Side-chain replacements in a nanobody directed at a Vibrionaceae toxin

The target was a toxin from Vibrionaceae, or possibly one domain of it. The site combined a strand near its N terminus, the faces of two helices and part of the neighboring strands.

Target sequence: MSKYVLSTGAQTDLIDIRQYTLDKWGQVQWKGYFAELKSTMILLAENPAIGAKTLDLGDNYFRFPLKHHVIYYIQQPTQIVIVAVLGKSMSPQKHFEIIN

Starting nanobody (VHH, 120 residues): ELQLVESGGGLVQAGGSLTVSCAASGDISGINIMGWSRQAPGKERELVAEIITDVGEDYADTVKGRFTISRDNAKNTLYLQMNSLKPEDTAMYYCAAQVAIGRGIVVAHWGQGTQVTVSG

This is the structural model for those sequences.
Amino acid sequence: MSKYVLSTGAQTDLIDIRQYTLDKWGQVQWKGYFAELKSTMILLAENPAIGAKTLDLGDNYFRFPLKHHVIYYIQQPTQIVIVAVLGKSMSPQKHFEIIN
Amino acid sequence: ELQLVESGGGLVQAGGSLTVSCAASGDISGINIMGWSRQAPGKERELVAEIITDVGEDYADTVKGRFTISRDNAKNTLYLQMNSLKPEDTAMYYCAAQVAIGRGIVVAHWGQGTQVTVSG
């Protein structure tokens, strides 16, 4: 298994992105974008420090922007937890699951 | 408790095809990710393919276009269809699942593995 894990909130975000992308551009575009999202999550799991700290959400919260979305994650000792994947105009405080 | 049991491994000639299966039983409702990893003798275990539930699947570059991962929800079974097999695909193939159990805790579960050997 990959060194990242998905919260239920992040899984819901990805499902929403899939539905929107399929509806607007179709399966080929979704497969391409999902590959980009997946590759980025793996990169962050391998190099957690490349994201920007998001101190207003708490210690160990990080974010990493893509063209259309921002990936929010927590760094843990042996893994990262992907907590949300939000559109760039969305407020993280209103839209994602806080991991305890 | 979630249990994963692999089957379908065996000996196959280079260029051949094989399907390995992973039967899931127990508490399967919380699975976020299921996938296949493989380990060849003297090498580290590597991710081969995985499915994120209701999102999609992805593959290691070394198997893209040759392998297909799928899940039959009615049988609670994960499959890996392997086509155009090469001797370098020889490995023990392991099924794995990530289960989210609230408060950000995720439990990884592994099967016992099934051996795939590609001759030629």

All structures and binding outcomes were computed predictions, ranked by how a model scored the interface, and none was measured. Residues were numbered sequentially along each chain, without an antibody numbering scheme.

In the starting complex, the binder's CDR1 and CDR3 met the target strand from Tyr4 to Leu6. CDR2 lay against the helices, with binder Val55 among target Leu14, Ile15, Trp30 and Phe34, and binder Glu50 in a salt bridge with target Lys38. Each mutant was made from, and compared with, the working design, meaning the highest-ranked sequence up to that point.

The first mutant combined Ile33→Ala in CDR1 with Asp54→Tyr in CDR2. Ile33 had rested against target Met1 and Leu6, and Asp54 against target Ile15. The pair ranked lower and was set aside. No reliable binding geometry emerged, so lost hydrophobic contact at position 33 and crowding at position 54 both remained possible causes.

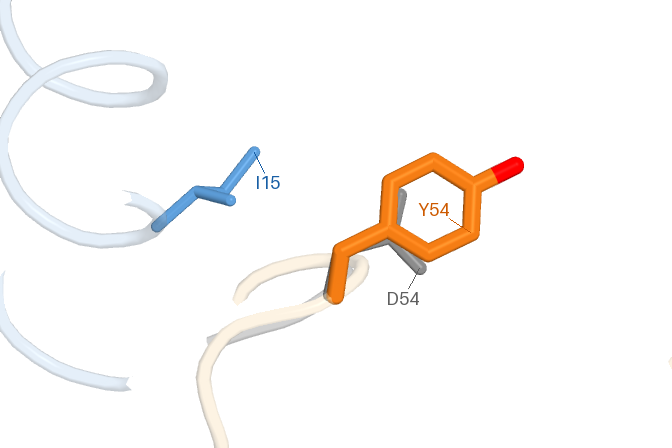
Asp54→Tyr beside target Ile15, with the old side chain in gray, the new one in orange and the target in blue. Throughout, dashed lines are the polar contacts of just the one model drawn; the description keeps to bonds found in a majority of the models.

Thr53→Ile altered a CDR2 residue whose backbone was hydrogen-bonded to target Gln11. Predicted binding was improved, and this became the working design. Isoleucine kept the backbone bond, while binder Asn32 gained contact with the same glutamine. The benefit may therefore have been indirect, through the seating of the adjacent loop.

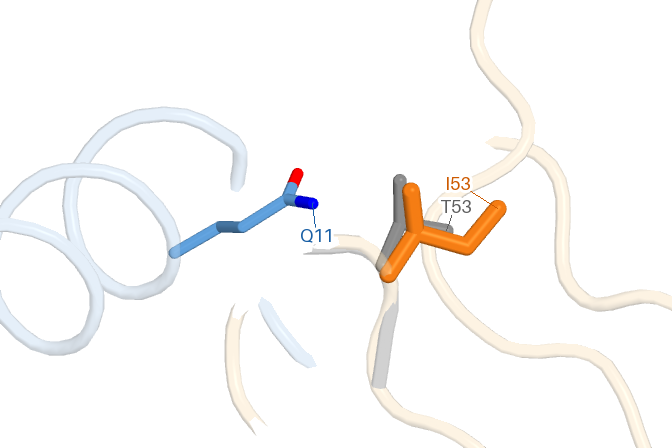
Thr53→Ile with target Gln11.

Asp54→Gly was paired with Gly104→Tyr in CDR3. The aspartate had contacted target Ile15, whereas Gly104 only grazed target Gln76, Val81 and Ile99. The result was a predicted gain, and both replacements were carried forward. Tyr104 lay against target Tyr61, Ile74 and Val83, hydrogen-bonding to Tyr61 and, through its backbone, to target Gln76. Gly54 made little contact, and binder Gln98 lost a bond to the backbone of target Leu6. Covering the hydrophobic patch plausibly outweighed these losses, although neither replacement was tested alone.

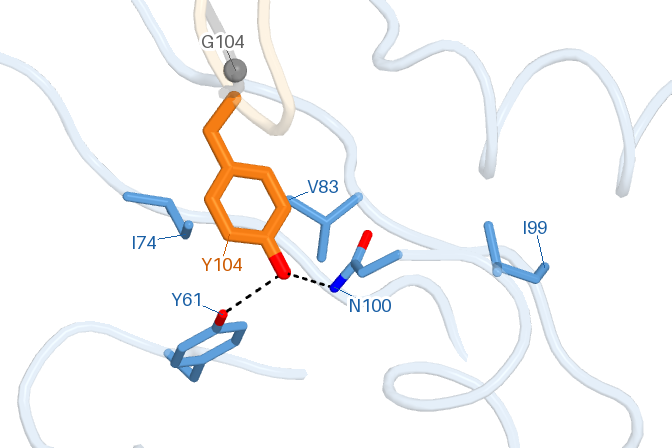
Gly104→Tyr among target Tyr61, Ile74, Val83, Ile99 and Asn100.

Ile28→Thr changed a CDR1 residue with no persistent contact to the target. The mutant was inferior by the score and was dropped. Threonine made no lasting contact either, so the interface offered no explanation.

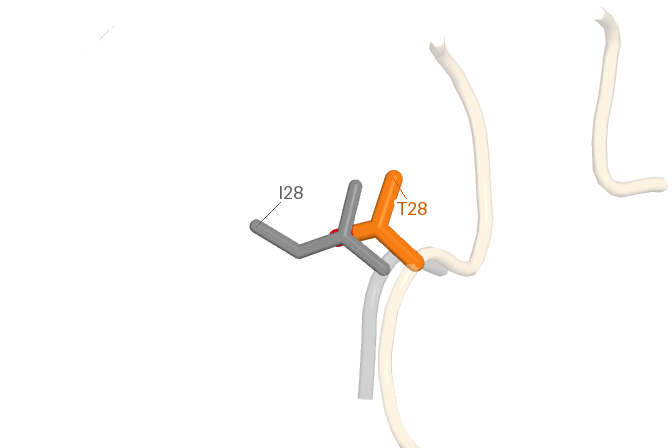
Ile28→Thr, with no target residue near enough to be drawn.

Asn32→Tyr, Ile53→Thr and Gly54→Val were introduced together. Asn32, in CDR1, had bonded to the backbone of target Leu6 and touched target Gln11, which also bonded to the Ile53 backbone; Gly54 had skimmed target Ile15 and Arg18. A large predicted loss ruled the mutant out, and it could not be placed on the target with confidence. Thr53 undid an earlier gain, and tyrosine may have been too large for position 32, but the effects were not separable.

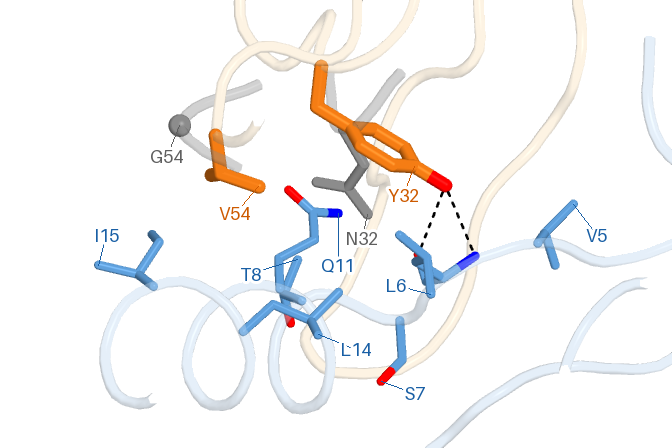
Asn32→Tyr and Gly54→Val with target Val5 to Thr8, Gln11, Leu14 and Ile15.

In the next mutant, Ile31→Tyr accompanied Ile52→Val. Binder Ile31 had made only glancing contact with target Gln11, while Ile52 sat against target Leu6 and Phe34. This combination ranked far lower and was discarded. Tyr31 remained peripheral, Val52 reached only Phe34, and binder Asp58 lost its salt bridge to target Lys38. CDR3 gained contacts with target Leu6 and Ile99, but these did not compensate. A gap left by the shorter valine was one plausible cause.

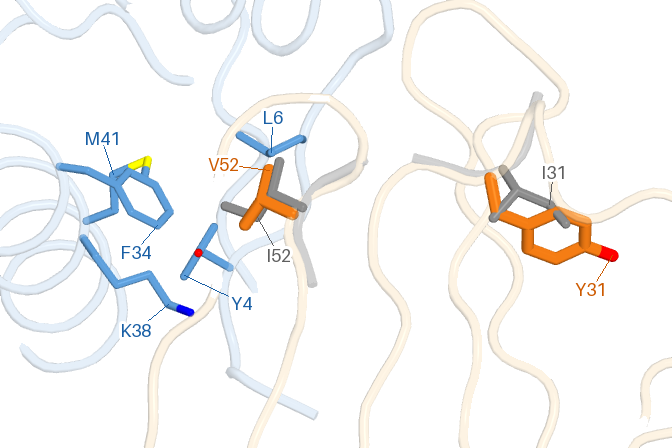
Ile52→Val and Ile31→Tyr with target Tyr4, Leu6, Phe34, Lys38 and Met41.

Ala100→Leu enlarged a CDR3 residue that had just brushed target Thr8. It was predicted to destabilize the complex, so alanine stayed. Leucine settled against Thr8, and binder Tyr104 reached target Val81. However, binder Gln98 lost its hold on target Tyr4 and Val5, as did binder Asn32 on target Gln11. The added bulk appeared to gain local contact by displacing its neighbors.

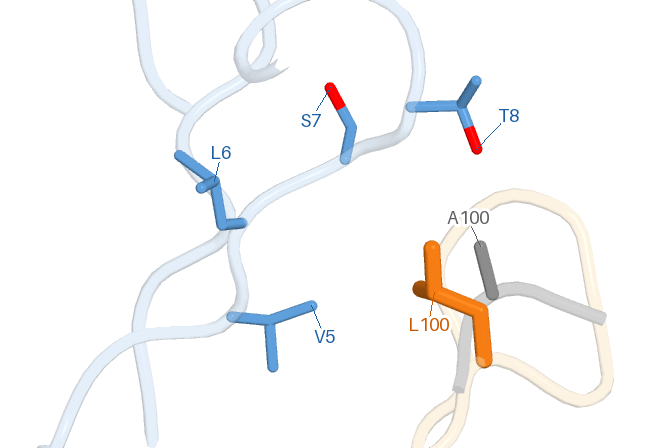
Ala100→Leu beside target Val5, Leu6, Ser7 and Thr8.

Arg103→Thr shortened a CDR3 side chain that had leaned on target Asn100. Predicted binding was reduced, and arginine was retained. Threonine scarcely reached target Ser7 or Asn100, suggesting that length was useful here.

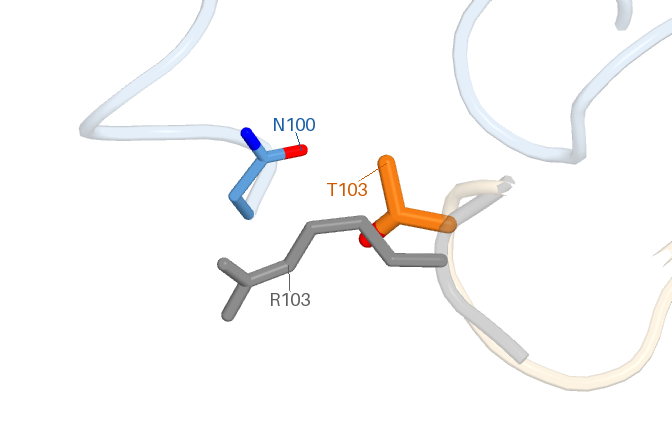
Arg103→Thr with target Asn100.

Gly56→Tyr added a ring at a CDR2 position in faint contact with target Phe34. By the score the mutant was far inferior, and it was not kept. Tyrosine met target Lys31 and Phe34, and the backbone of binder Asn32 gained a bond to target Gln11. Yet binder Ile52 left target Leu6, and binder Gln98 lost its bond to target Tyr4. The ring probably shifted the binder away from the strand, though the loop may also have needed glycine's backbone freedom.

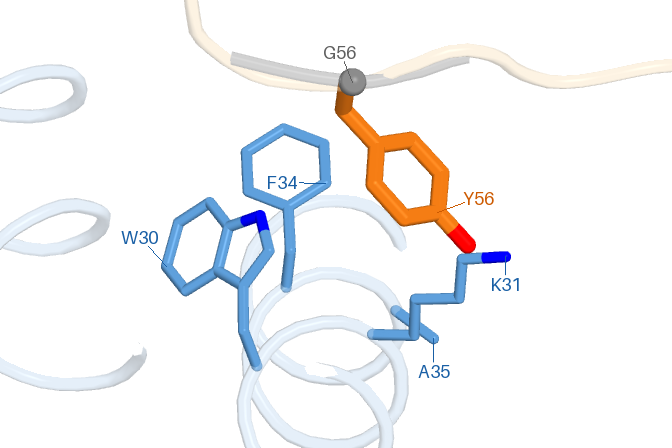
Gly56→Tyr with target Trp30, Lys31, Phe34 and Ala35.

Gln98→Leu and Arg103→Ser were combined in CDR3. Gln98 had bonded to the backbone of target Tyr4 and lain against target Val5, and Arg103 had contacted target Asn100. Predicted binding fell sharply, leaving the working design as it was. No dependable bound arrangement was found. Leucine cannot make glutamine's side-chain hydrogen bonds, which may have compounded the cost of shortening residue 103.

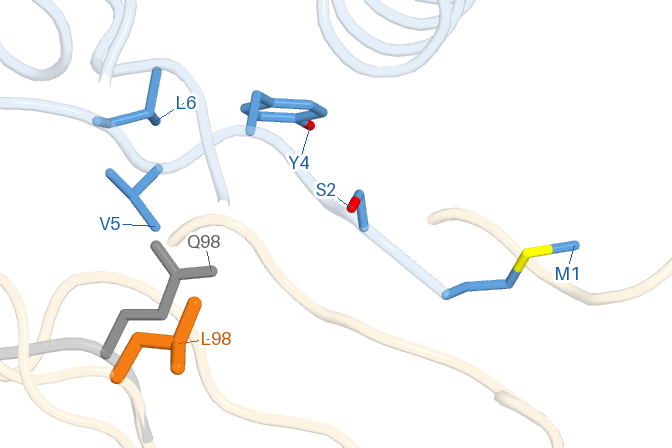
Gln98→Leu with target Met1, Ser2, Tyr4, Val5 and Leu6.

Ile52→Phe replaced the CDR2 side chain lying against target Leu6 and Phe34. It was predicted to destabilize the complex greatly and was rejected. The ring kept both partners and added target Tyr4, Lys38 and Met41, while binder Asp58 also pressed against Lys38. These contacts alone did not explain the loss, but phenylalanine may have overfilled a space that suited isoleucine.

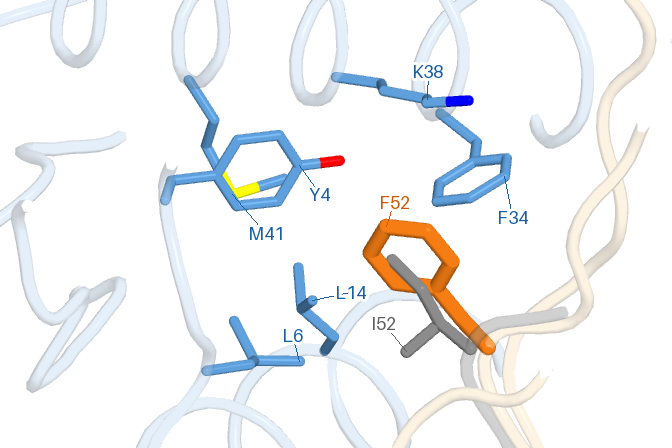
Ile52→Phe among target Tyr4, Leu6, Leu14, Phe34, Lys38 and Met41.

Another mutant carried Asn32→Thr, Gly54→Asp and Tyr104→Val. Asn32 had engaged target Leu6 and Gln11, Gly54 had lightly touched target Ile15 and Arg18, and Tyr104 had covered target Tyr61, Ile74 and Val83. It ranked higher, and all three replacements entered the working design. Thr32 kept the bond to the Leu6 backbone and fitted against target Leu6, Thr8 and Gln11. Asp54 restored contact with Ile15, Val104 retained Ile74 and the backbone bond to target Gln76, and binder Gln98 regained its bond to Leu6. A closer fit along the strand was a likely contributor, though no single replacement could be credited.

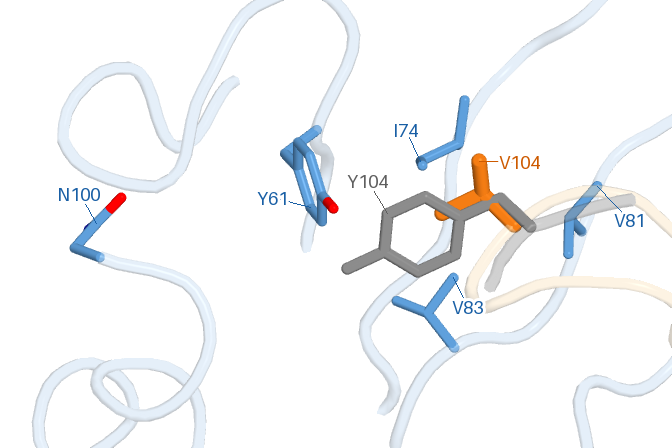
Tyr104→Val with target Tyr61, Ile74, Val81, Val83 and Asn100.

Ala100→Asp placed a carboxylate where the binder's alanine now touched target Ser7. The replacement was predicted to stabilize the complex and was adopted. Aspartate contacted target Ser7 and Thr8 and hydrogen-bonded to both the backbone and the side chain of Thr8. A short acidic group suits the exposed amides and hydroxyls at the start of a helix, which could explain why it helped where the larger, nonpolar leucine had not.

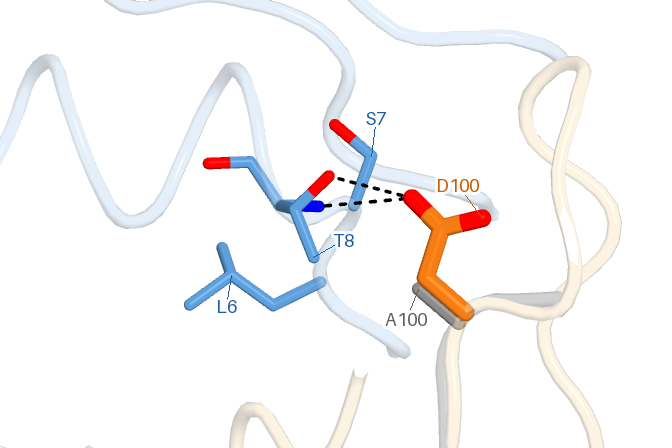
Ala100→Asp beside target Leu6, Ser7 and Thr8.

Asp54→Glu was tested with Val106→Phe. Asp54 had lain on target Ile15, and Val106, in CDR3, on target Val5, with a backbone bond to target Gln79. Predicted binding was essentially unchanged, and the working design stood. Glu54 still met Ile15, Phe106 spread over target Val5, Leu6, Ser7 and Val81, and binder Val104 also reached Val81. The bond to Gln79 was absent, however, perhaps offsetting the wider contact.

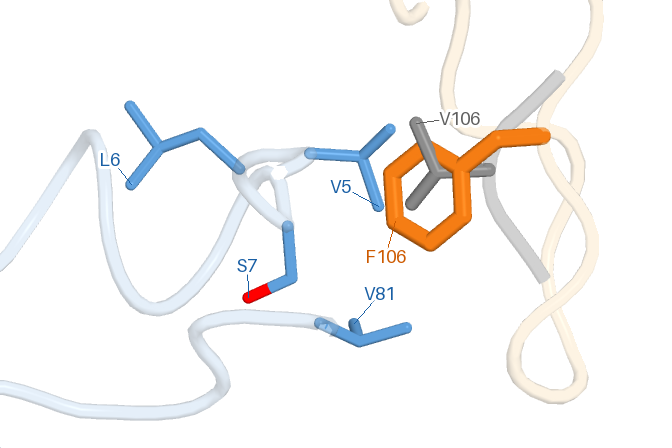
Val106→Phe with target Val5, Leu6, Ser7 and Val81.

Thr32→Ser and Asp100→Ala were then made together. Thr32 had contacted target Leu6, Thr8 and Gln11, and Asp100 had bonded to Thr8. The predicted loss was large, and neither was kept. Ser32 made only marginal contact, Ala100 touched target Ser7 and Thr8 without hydrogen bonds, and binder Val106 lost its bond to target Gln79. Loosening two neighboring attachments around Thr8 probably accounted for the result.

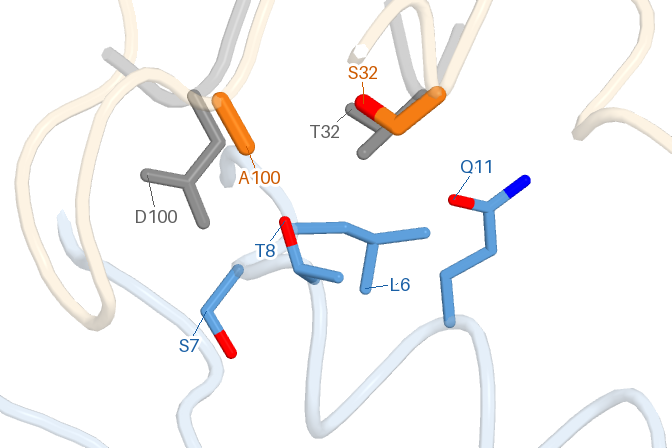
Thr32→Ser and Asp100→Ala with target Leu6, Ser7, Thr8 and Gln11.

Thr32→Ser alone removed a methyl group from the residue lying against target Leu6, Thr8 and Gln11. This mutant ranked lower, though less markedly than the double mutant, and threonine remained. Serine preserved the bond to the Leu6 backbone but no longer touched Thr8, and binder Val106 again lost its bond to target Gln79. The methyl group thus seemed to fill useful space.

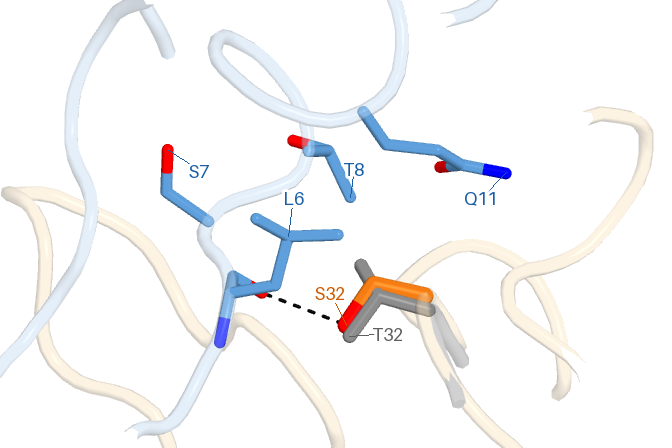
Thr32→Ser with target Leu6, Ser7, Thr8 and Gln11.

Ile31→Arg and Ile53→Phe changed two binder residues near target Gln11, the first grazing it and the second bonded to it through the backbone. The pair was far inferior by the score and was set aside. Both relationships with Gln11 persisted, while binder Val106 lost its bond to target Gln79. The local contacts did not account for so large an effect.

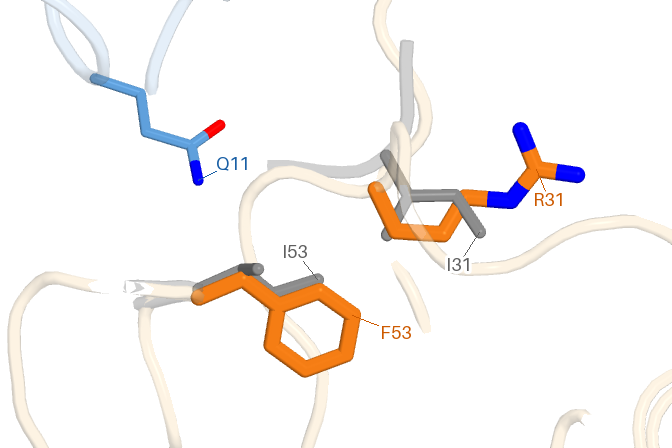
Ile53→Phe and Ile31→Arg with target Gln11.

Val55→Leu was combined with Thr32→Ser and Asp100→Ala. Val55 had nestled among target Leu14, Ile15, Trp30 and Phe34, with a backbone bond to Trp30, while the other two flanked target Thr8. Predicted binding was greatly reduced, and the mutant was dropped. Its position on the target was uncertain. Leucine may have crowded the pocket, but the other two replacements had already produced a large loss without it.

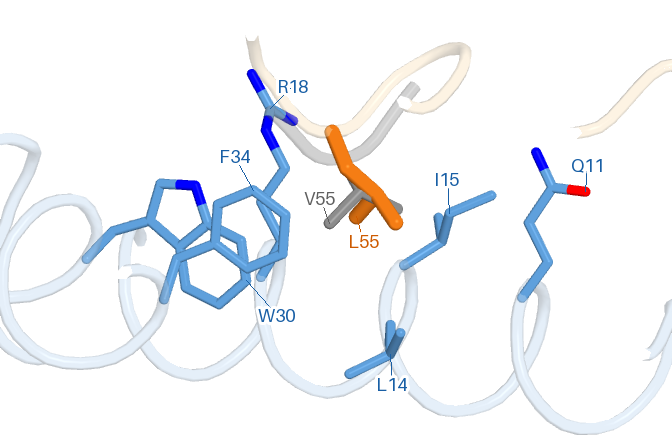
Val55→Leu among target Gln11, Leu14, Ile15, Arg18, Trp30 and Phe34.

Thr32→Phe put an aromatic ring in place of the side chain that bonded to target Leu6 and touched target Thr8 and Gln11. It ranked far lower and was not adopted. No trustworthy complex was obtained, as with the earlier mutant containing Tyr32. The position probably had too little room for a ring, and phenylalanine offered no side-chain hydrogen bond.

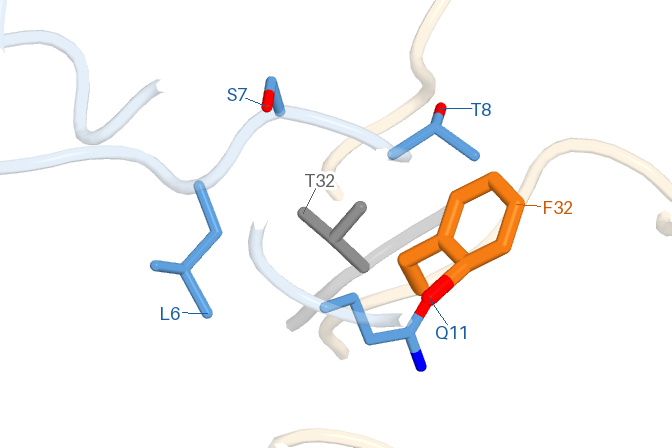
Thr32→Phe with target Leu6, Ser7, Thr8 and Gln11.

The best design overall differed from the start by Asn32→Thr, Thr53→Ile, Ala100→Asp and Gly104→Val. It ranked far higher than the starting nanobody, and its interface was predicted with confidence.

Final sequence: ELQLVESGGGLVQAGGSLTVSCAASGDISGITIMGWSRQAPGKERELVAEIIIDVGEDYADTVKGRFTISRDNAKNTLYLQMNSLKPEDTAMYYCAAQVDIGRVIVVAHWGQGTQVTVSG

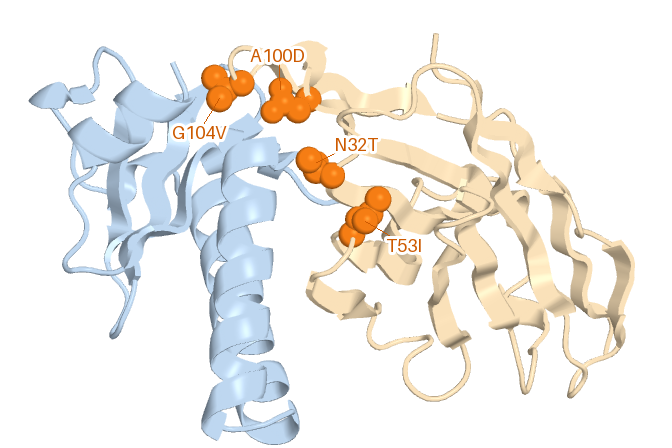
The whole final complex, with the target in pale blue, the binder in pale orange and the side chains that differ from the start as orange spheres.

Taken together, the predictions favored a binder that held the target segment from Tyr4 to Gln11 with well-fitted polar groups: threonine at binder position 32, glutamine at 98 and aspartate at 100. Around these they favored moderately sized aliphatic residues, with binder Ile33 and Ile52 on target Leu6, Ile52 and Val55 against the target helices, Val104 on target Ile74 and Val83, and Val106 on target Val5. Binder Glu50 and Asp58 paired with target Lys38, although neither was varied. Isoleucine was preferred at binder positions 28 and 53 and arginine at 103, while position 54 appeared to accept glycine or an acidic residue.

The predictions disfavored aromatic rings at binder positions 32, 52 and 56, leucine at 100, and replacements that removed hydrogen bonds to the target's N-terminal backbone. Larger side chains often touched more of the target without any predicted gain, so preserving the fit along that segment appeared to matter more than widening the contact.